# Nanobody design against the hemin uptake protein HemP

The target was HemP, a hemin uptake protein from Hyphomicrobiales, possibly represented here by a single domain.

Target sequence: MIEYQPRYQTRTDEMVAELRKAAGAAAPMDPKLVIKRKTAEIATAMALLHGGDWRVQVDHHAGMVLVVRR

Starting nanobody (VHH): QVQLVESGGGVVQPGRSLRLSCAASGSISSFNVLGWYRQAPGKQRELVASILTSNGFTNYADSVKGRFTISRDNSKNTMYLQMNSLKPEDTAVYYCYASRFLSETDDGQELKSYWGQGTQVTVSS

Here is the predicted structure of the unmutated complex.
């Protein structure tokens, strides 16, 4: 759990911070880690539905995300 | 080294039940997907049932829905396939399988499957 030091700039910000704390939510993930996690979830779901081996490739240069059966 | 061992196969009459077991050498919670395949003589191996270890969602082939149930017992490191109302077309070698992500490589992520040796199920009059 990343320690979150909320900034109480507005009442809304404070309320959101309190709700996240009450729900046990972690701090927002690095977008790169979010992409990695979600593409792995897609590959896992494909394996659940269809079985087999799956490859995940994220190509930031080409602007492409691939989930393919091997 | 991943090792999966099936048991519980046999010869049964149509309409009867069998329960297959798959014991794993490592923790089954280390895998992302667990499941069962089958292969009848002269046919391709087909997915029968699978379960997602993170939340327990299941998937079944249409031909077995309502008759077969996949389950697991993490404390015994074992998954099961309960096969009810068996039919001659269920005759096959049944394989347990498990898949998990390998360590990351320069090429990306690989979700790799591992297989047991198979257990014969024969449904015959």

The site comprised a helical face running from Lys36 to Leu49, a loop around Gly52 and a strand from Trp54 to Val58. The nanobody's CDR3 paired with the strand, while CDR1, CDR2 and framework residues gathered around target Leu48 and the loop. Numbering is sequential along each chain and follows no antibody scheme.

None of these binders was made or tested, and all structures and binding effects are predictions.

## 1. S113K

Binder Ser113, in CDR3, hydrogen-bonded to target Asp53 and the backbone of Gly52. Introduced into this binder, S113K was a large setback for predicted binding. The mutant could not be placed reliably on the target. Lysine might seem to suit an aspartate neighbor, but it was probably too long for this spot.

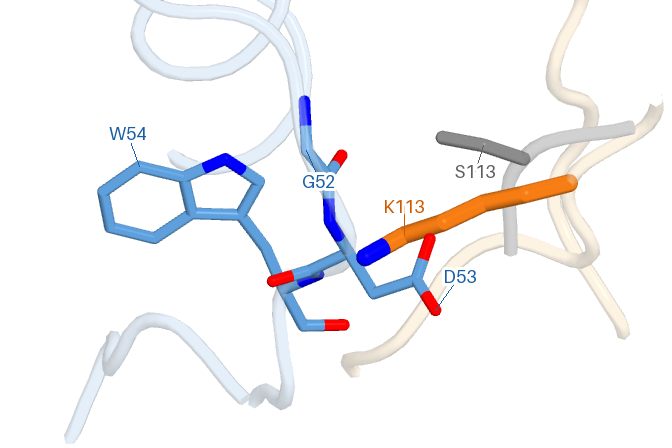
S113K overlaid on the earlier pose near target Gly52, Asp53 and Trp54, with the old side chain gray, the new one orange and target residues blue. Throughout, dashed lines are the polar contacts of just the one model drawn; the discussion ignores those that don't recur across predictions.

## 2. D106E

Binder Asp106, in CDR3, had no persistent contact with the target. D106E registered no real change from the best design so far in predicted binding. Glutamate also stayed clear of the target, and the loss of the salt bridge from binder Asp107 to target Arg55 carried no evident cost.

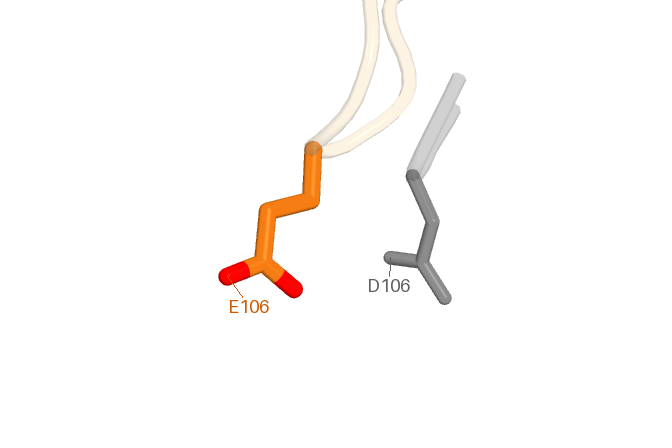
D106E, with no target residue close enough to be drawn.

## 3. Q109M

Binder Gln109, in CDR3, rested against target Lys36 and formed a backbone hydrogen bond with Val56. Owing to Q109M, the modelled complex strengthened, and this became the best design so far. Methionine kept both contacts and added packing against Ala40 and Val56, suggesting that the space between helix and strand suited a flexible, nonpolar chain. Contacts also changed elsewhere, with binder Asn32 and Val33 reaching target Thr44.

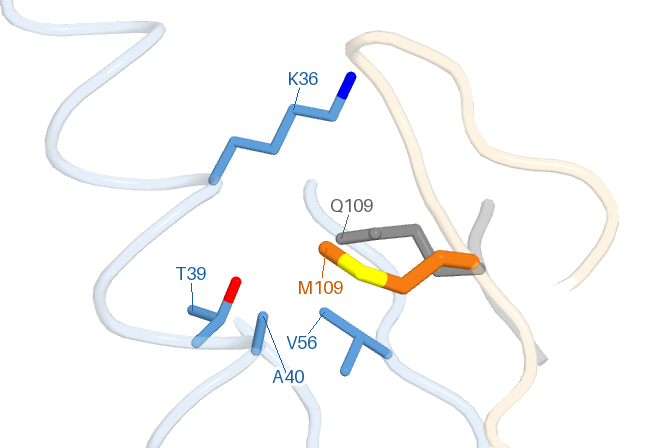
Q109M beside target Lys36, Thr39, Ala40 and Val56.

## 4. S113Q

In the Q109M design, binder Ser113 hydrogen-bonded to target Gly52 and Asp53. The S113Q mutant looked like a far worse binder in the prediction than the best design so far. No dependable pose emerged. Glutamine, like lysine, was probably too large, although it carries no charge.

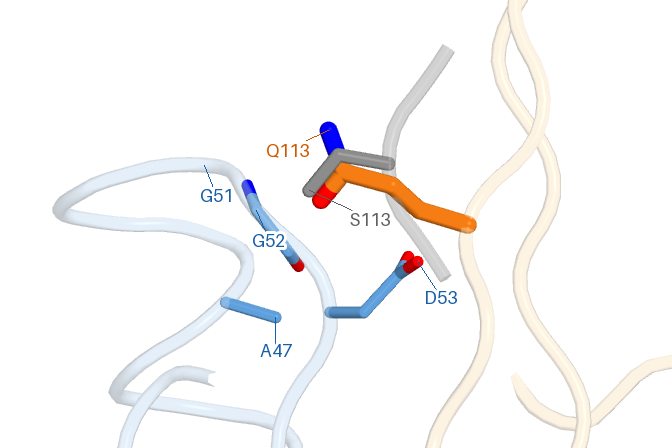
S113Q beside target Ala47, Gly51, Gly52 and Asp53.

## 5. M109D

Binder Met109 lay against target Lys36, Ala40 and Val56. In this binder, M109D was a setback for predicted binding. The mutant's position on the target was uncertain. Any attraction to Lys36 was probably outweighed by putting a short, charged group on a nonpolar patch.

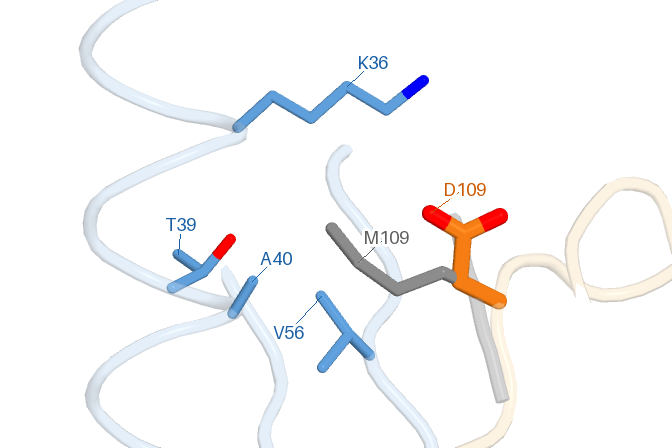
M109D beside target Lys36, Thr39, Ala40 and Val56.

## 6. G108I

Binder Gly108, in CDR3, only grazed target Val56 and Gln57. G108I was a predicted improvement on the best design so far and was carried forward with Q109M. Isoleucine packed against target Arg55, plausibly covering the hydrocarbon part of that side chain, and its branching may have favored an extended backbone. Elsewhere, binder Tyr97 met target Leu48, while the salt bridge from binder Glu104 to Lys36 disappeared.

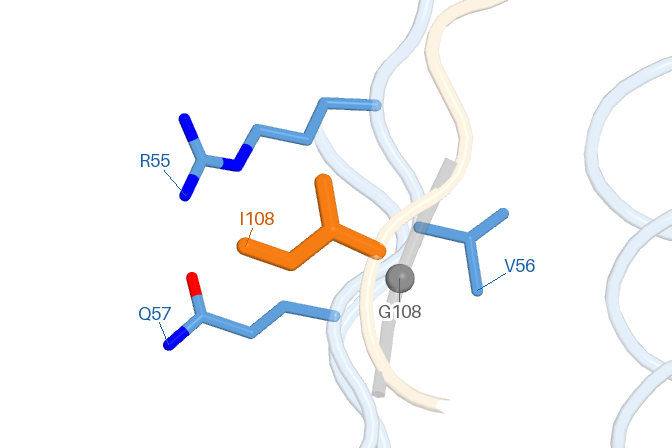
G108I beside target Arg55, Val56 and Gln57.

## 7. S113Q with Ile108 present

In the Q109M+G108I design, binder Ser113 still hydrogen-bonded to target Gly52 and Asp53. Owing to S113Q, the modelled complex weakened greatly. This time glutamine had a defined pose, keeping both hydrogen bonds and packing against Gly51 and Gly52. Those contacts did not explain the loss, though crowding at the loop would fit every replacement tried here.

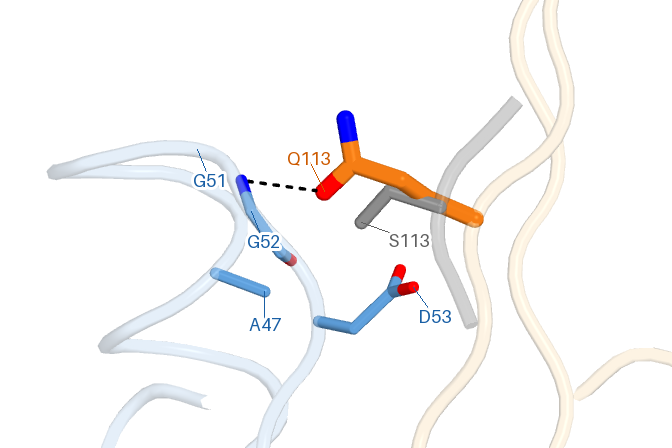
S113Q in the Ile108 background, beside target Ala47, Gly51, Gly52 and Asp53.

## 8. M109V

Binder Met109 bridged target Lys36, Ala40 and Val56. The M109V mutant was predicted to be a far worse binder than the best design so far. Valine kept the backbone bond to Val56 but packed only against Ala40. Nonpolar character alone was apparently insufficient, as the short, branched side chain could not match methionine's reach.

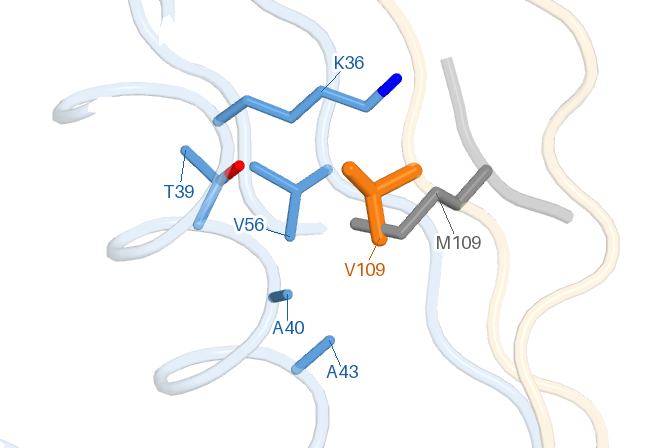
M109V beside target Lys36, Thr39, Ala40, Ala43 and Val56.

## 9. L52E

Binder Leu52, in CDR2, just brushed target Thr44. Introduced here, L52E was a neutral change for predicted binding and was not kept. Glutamate found no lasting partner, so this position probably lay at the rim, where a charge could remain in water.

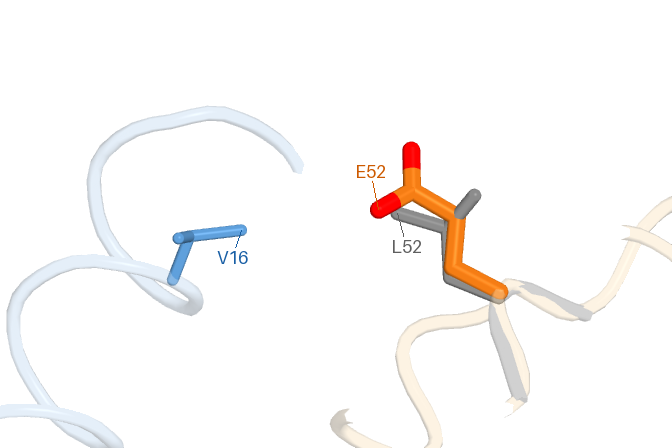
L52E, with the old binder overlaid on the new pose and target Val16 drawn.

## 10. T105W

Binder Thr105, in CDR3, hydrogen-bonded through its backbone to target Lys36. T105W marked a predicted regression from the best design so far. Tryptophan made only glancing contact with Lys36, and the pose shifted: CDR2 gained contacts with target Leu48 while CDR1 lost those with Thr44. The bulky ring may have disturbed the loop shape that presented the backbone.

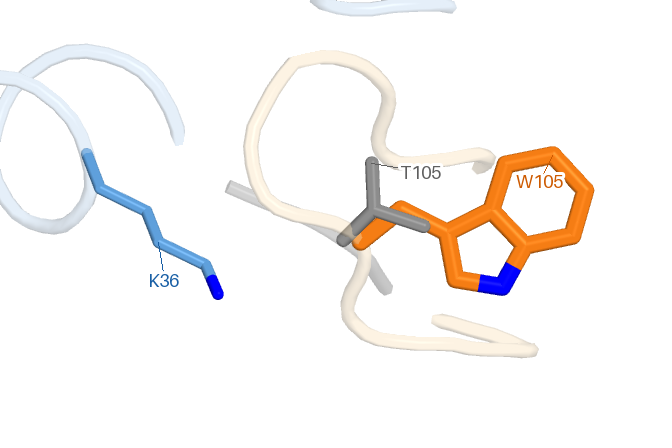
T105W beside target Lys36.

## 11. F101A

Binder Phe101, in CDR3, sat against target Ala40 on the helix. With F101A, the modelled complex weakened. Alanine made no stable contact, and the nanobody shifted, again losing the CDR1 contacts with target Thr44. The phenyl ring probably supplied the bulk needed to reach the helix and steady the pose.

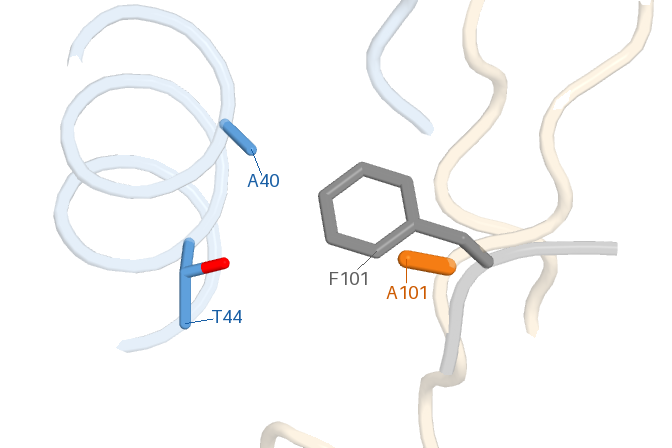
F101A beside target Ala40 and Thr44.

## 12. I108V

Binder Ile108 leaned on target Arg55. In the prediction, the I108V mutant looked like neither a better nor a worse binder than the best design so far, and isoleucine stayed. Valine made the same contact, suggesting that a branched, nonpolar side chain sufficed without the extra carbon.

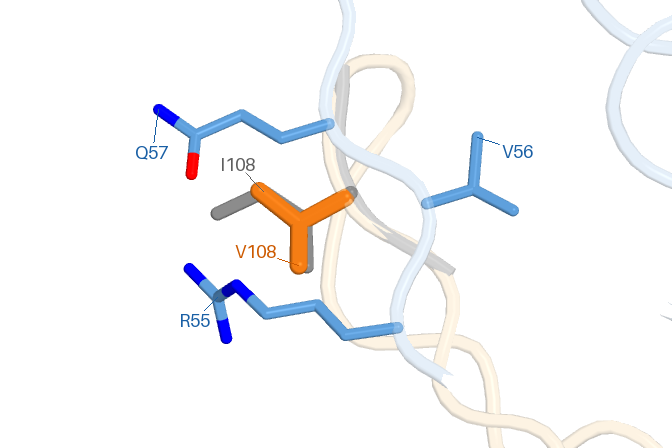
I108V beside target Arg55, Val56 and Gln57.

## 13. T105Y

The backbone of binder Thr105 accepted a hydrogen bond from target Lys36. In this binder, T105Y was a setback for predicted binding. Tyrosine lost that bond and made no consistent contact in its place. As with tryptophan, a large ring seemed to alter the loop without finding a surface to cover.

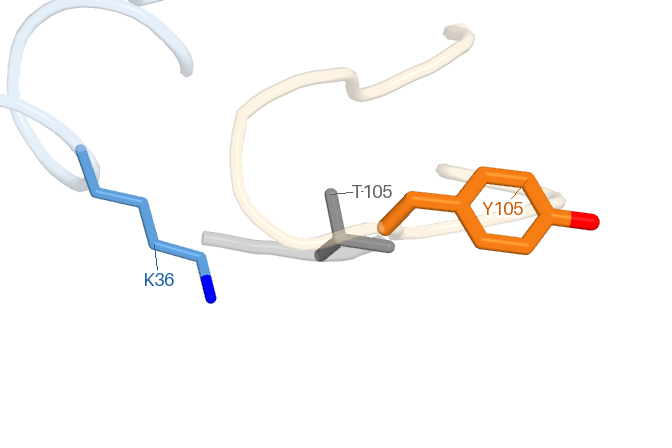
T105Y beside target Lys36.

## 14. M109G

Binder Met109 combined a backbone bond to target Val56 with packing against Lys36, Ala40 and Val56. M109G was a predicted regression from the best design so far. Only the backbone bond survived, and binder Ile108 lost its contact with Arg55, so the side chain probably mattered beyond strand pairing. The contacts left unclear why valine had cost more than glycine.

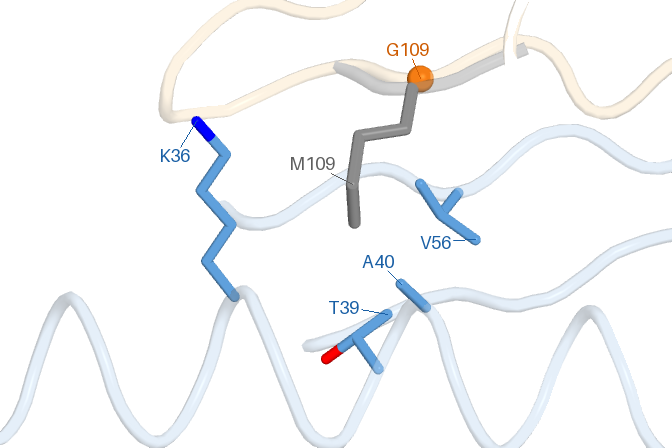
M109G beside target Lys36, Thr39, Ala40 and Val56.

## 15. V33G

Binder Val33, in CDR1, packed against target Thr44 and Leu48. Owing to V33G, the modelled complex strengthened, and the replacement joined Q109M+G108I in the best design so far. Glycine hardly touched either residue, but binder Asn32 and Leu52 now packed against Thr44, and binder Ser50 against Leu48. Removing the side chain may have let its neighbors settle closer to the helix.

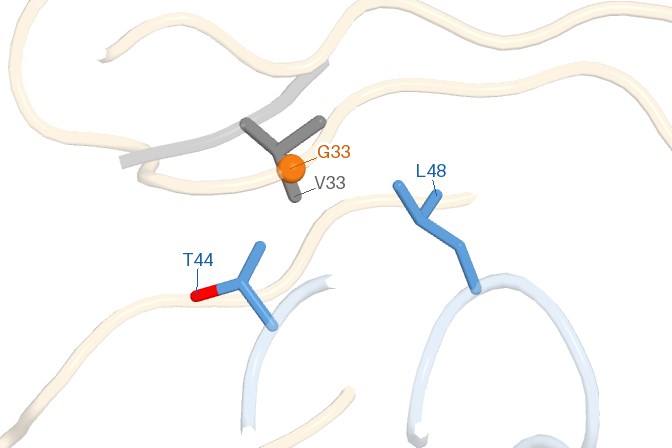
V33G beside target Thr44 and Leu48.

## 16. L111W

Binder Leu111, in CDR3, packed against target Ala43 and Trp54 and paired with the backbone of Trp54. The L111W mutant looked like a far worse binder in the prediction than the best design so far. Tryptophan kept those contacts, reached Ala40 and Val56, and hydrogen-bonded to Thr44. However, binder Asn32 and Leu52 lost their packing on Thr44, and binder Ser54 lost its hydrogen bond to target Glu41. The larger ring may have wedged CDR1 and CDR2 away from the helix.

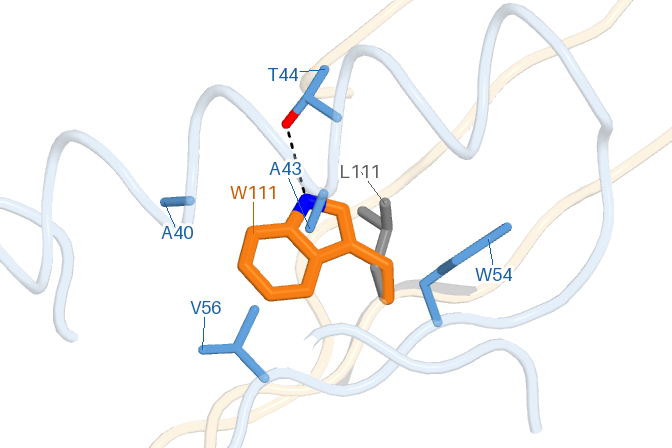
L111W, with the old binder overlaid on the new pose, beside target Ala40, Ala43, Thr44, Trp54 and Val56.

## The resulting design

The best design overall was V33G+G108I+Q109M. It was predicted to bind far better than the starting nanobody, although its modelled interface was only moderately certain.

Final sequence: QVQLVESGGGVVQPGRSLRLSCAASGSISSFNGLGWYRQAPGKQRELVASILTSNGFTNYADSVKGRFTISRDNSKNTMYLQMNSLKPEDTAVYYCYASRFLSETDDIMELKSYWGQGTQVTVSS

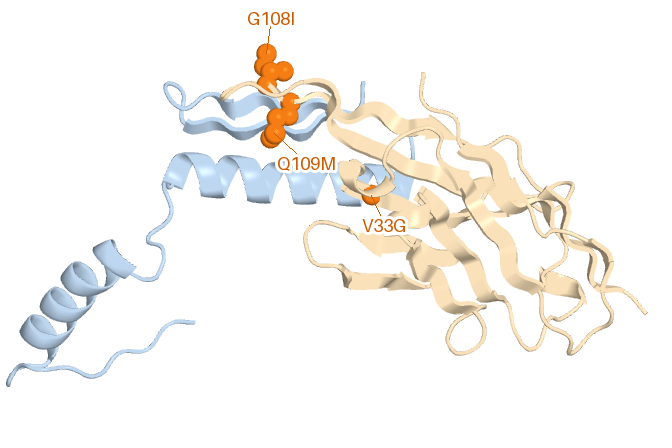
The final complex, with the target pale blue, the binder pale orange and the side chains that differ from the start as orange spheres.

## What HemP wants from a binder

The predictions favored a CDR3 running along the target strand, with binder residues 107, 109 and 111 bonded through their backbones to target Val58, Val56 and Trp54. Position 109 did best with a long, flexible, nonpolar methionine reaching Lys36, Ala40 and Val56. Position 108 suited isoleucine or valine against Arg55. Phenylalanine at 101, leucine at 111 and a small serine at 113, beside the target loop, were worth keeping.

Against target Thr44 and Leu48, the models preferred glycine to valine at binder position 33, apparently making room for its neighbors. Salt bridges from binder Glu104, Glu110 and Lys112 to target Lys36, Arg55 and Asp53 completed the final interface, though none was tested by replacement. Binder positions 52 and 106 tolerated glutamate without benefit.

The predictions argued against long side chains at binder position 113, short or acidic ones at 109, alanine at 101, large aromatics at 105 and tryptophan at 111. At 111 and 113, even added contacts came with much weaker predicted binding, so the fit of the whole interface appeared to matter more than local contact.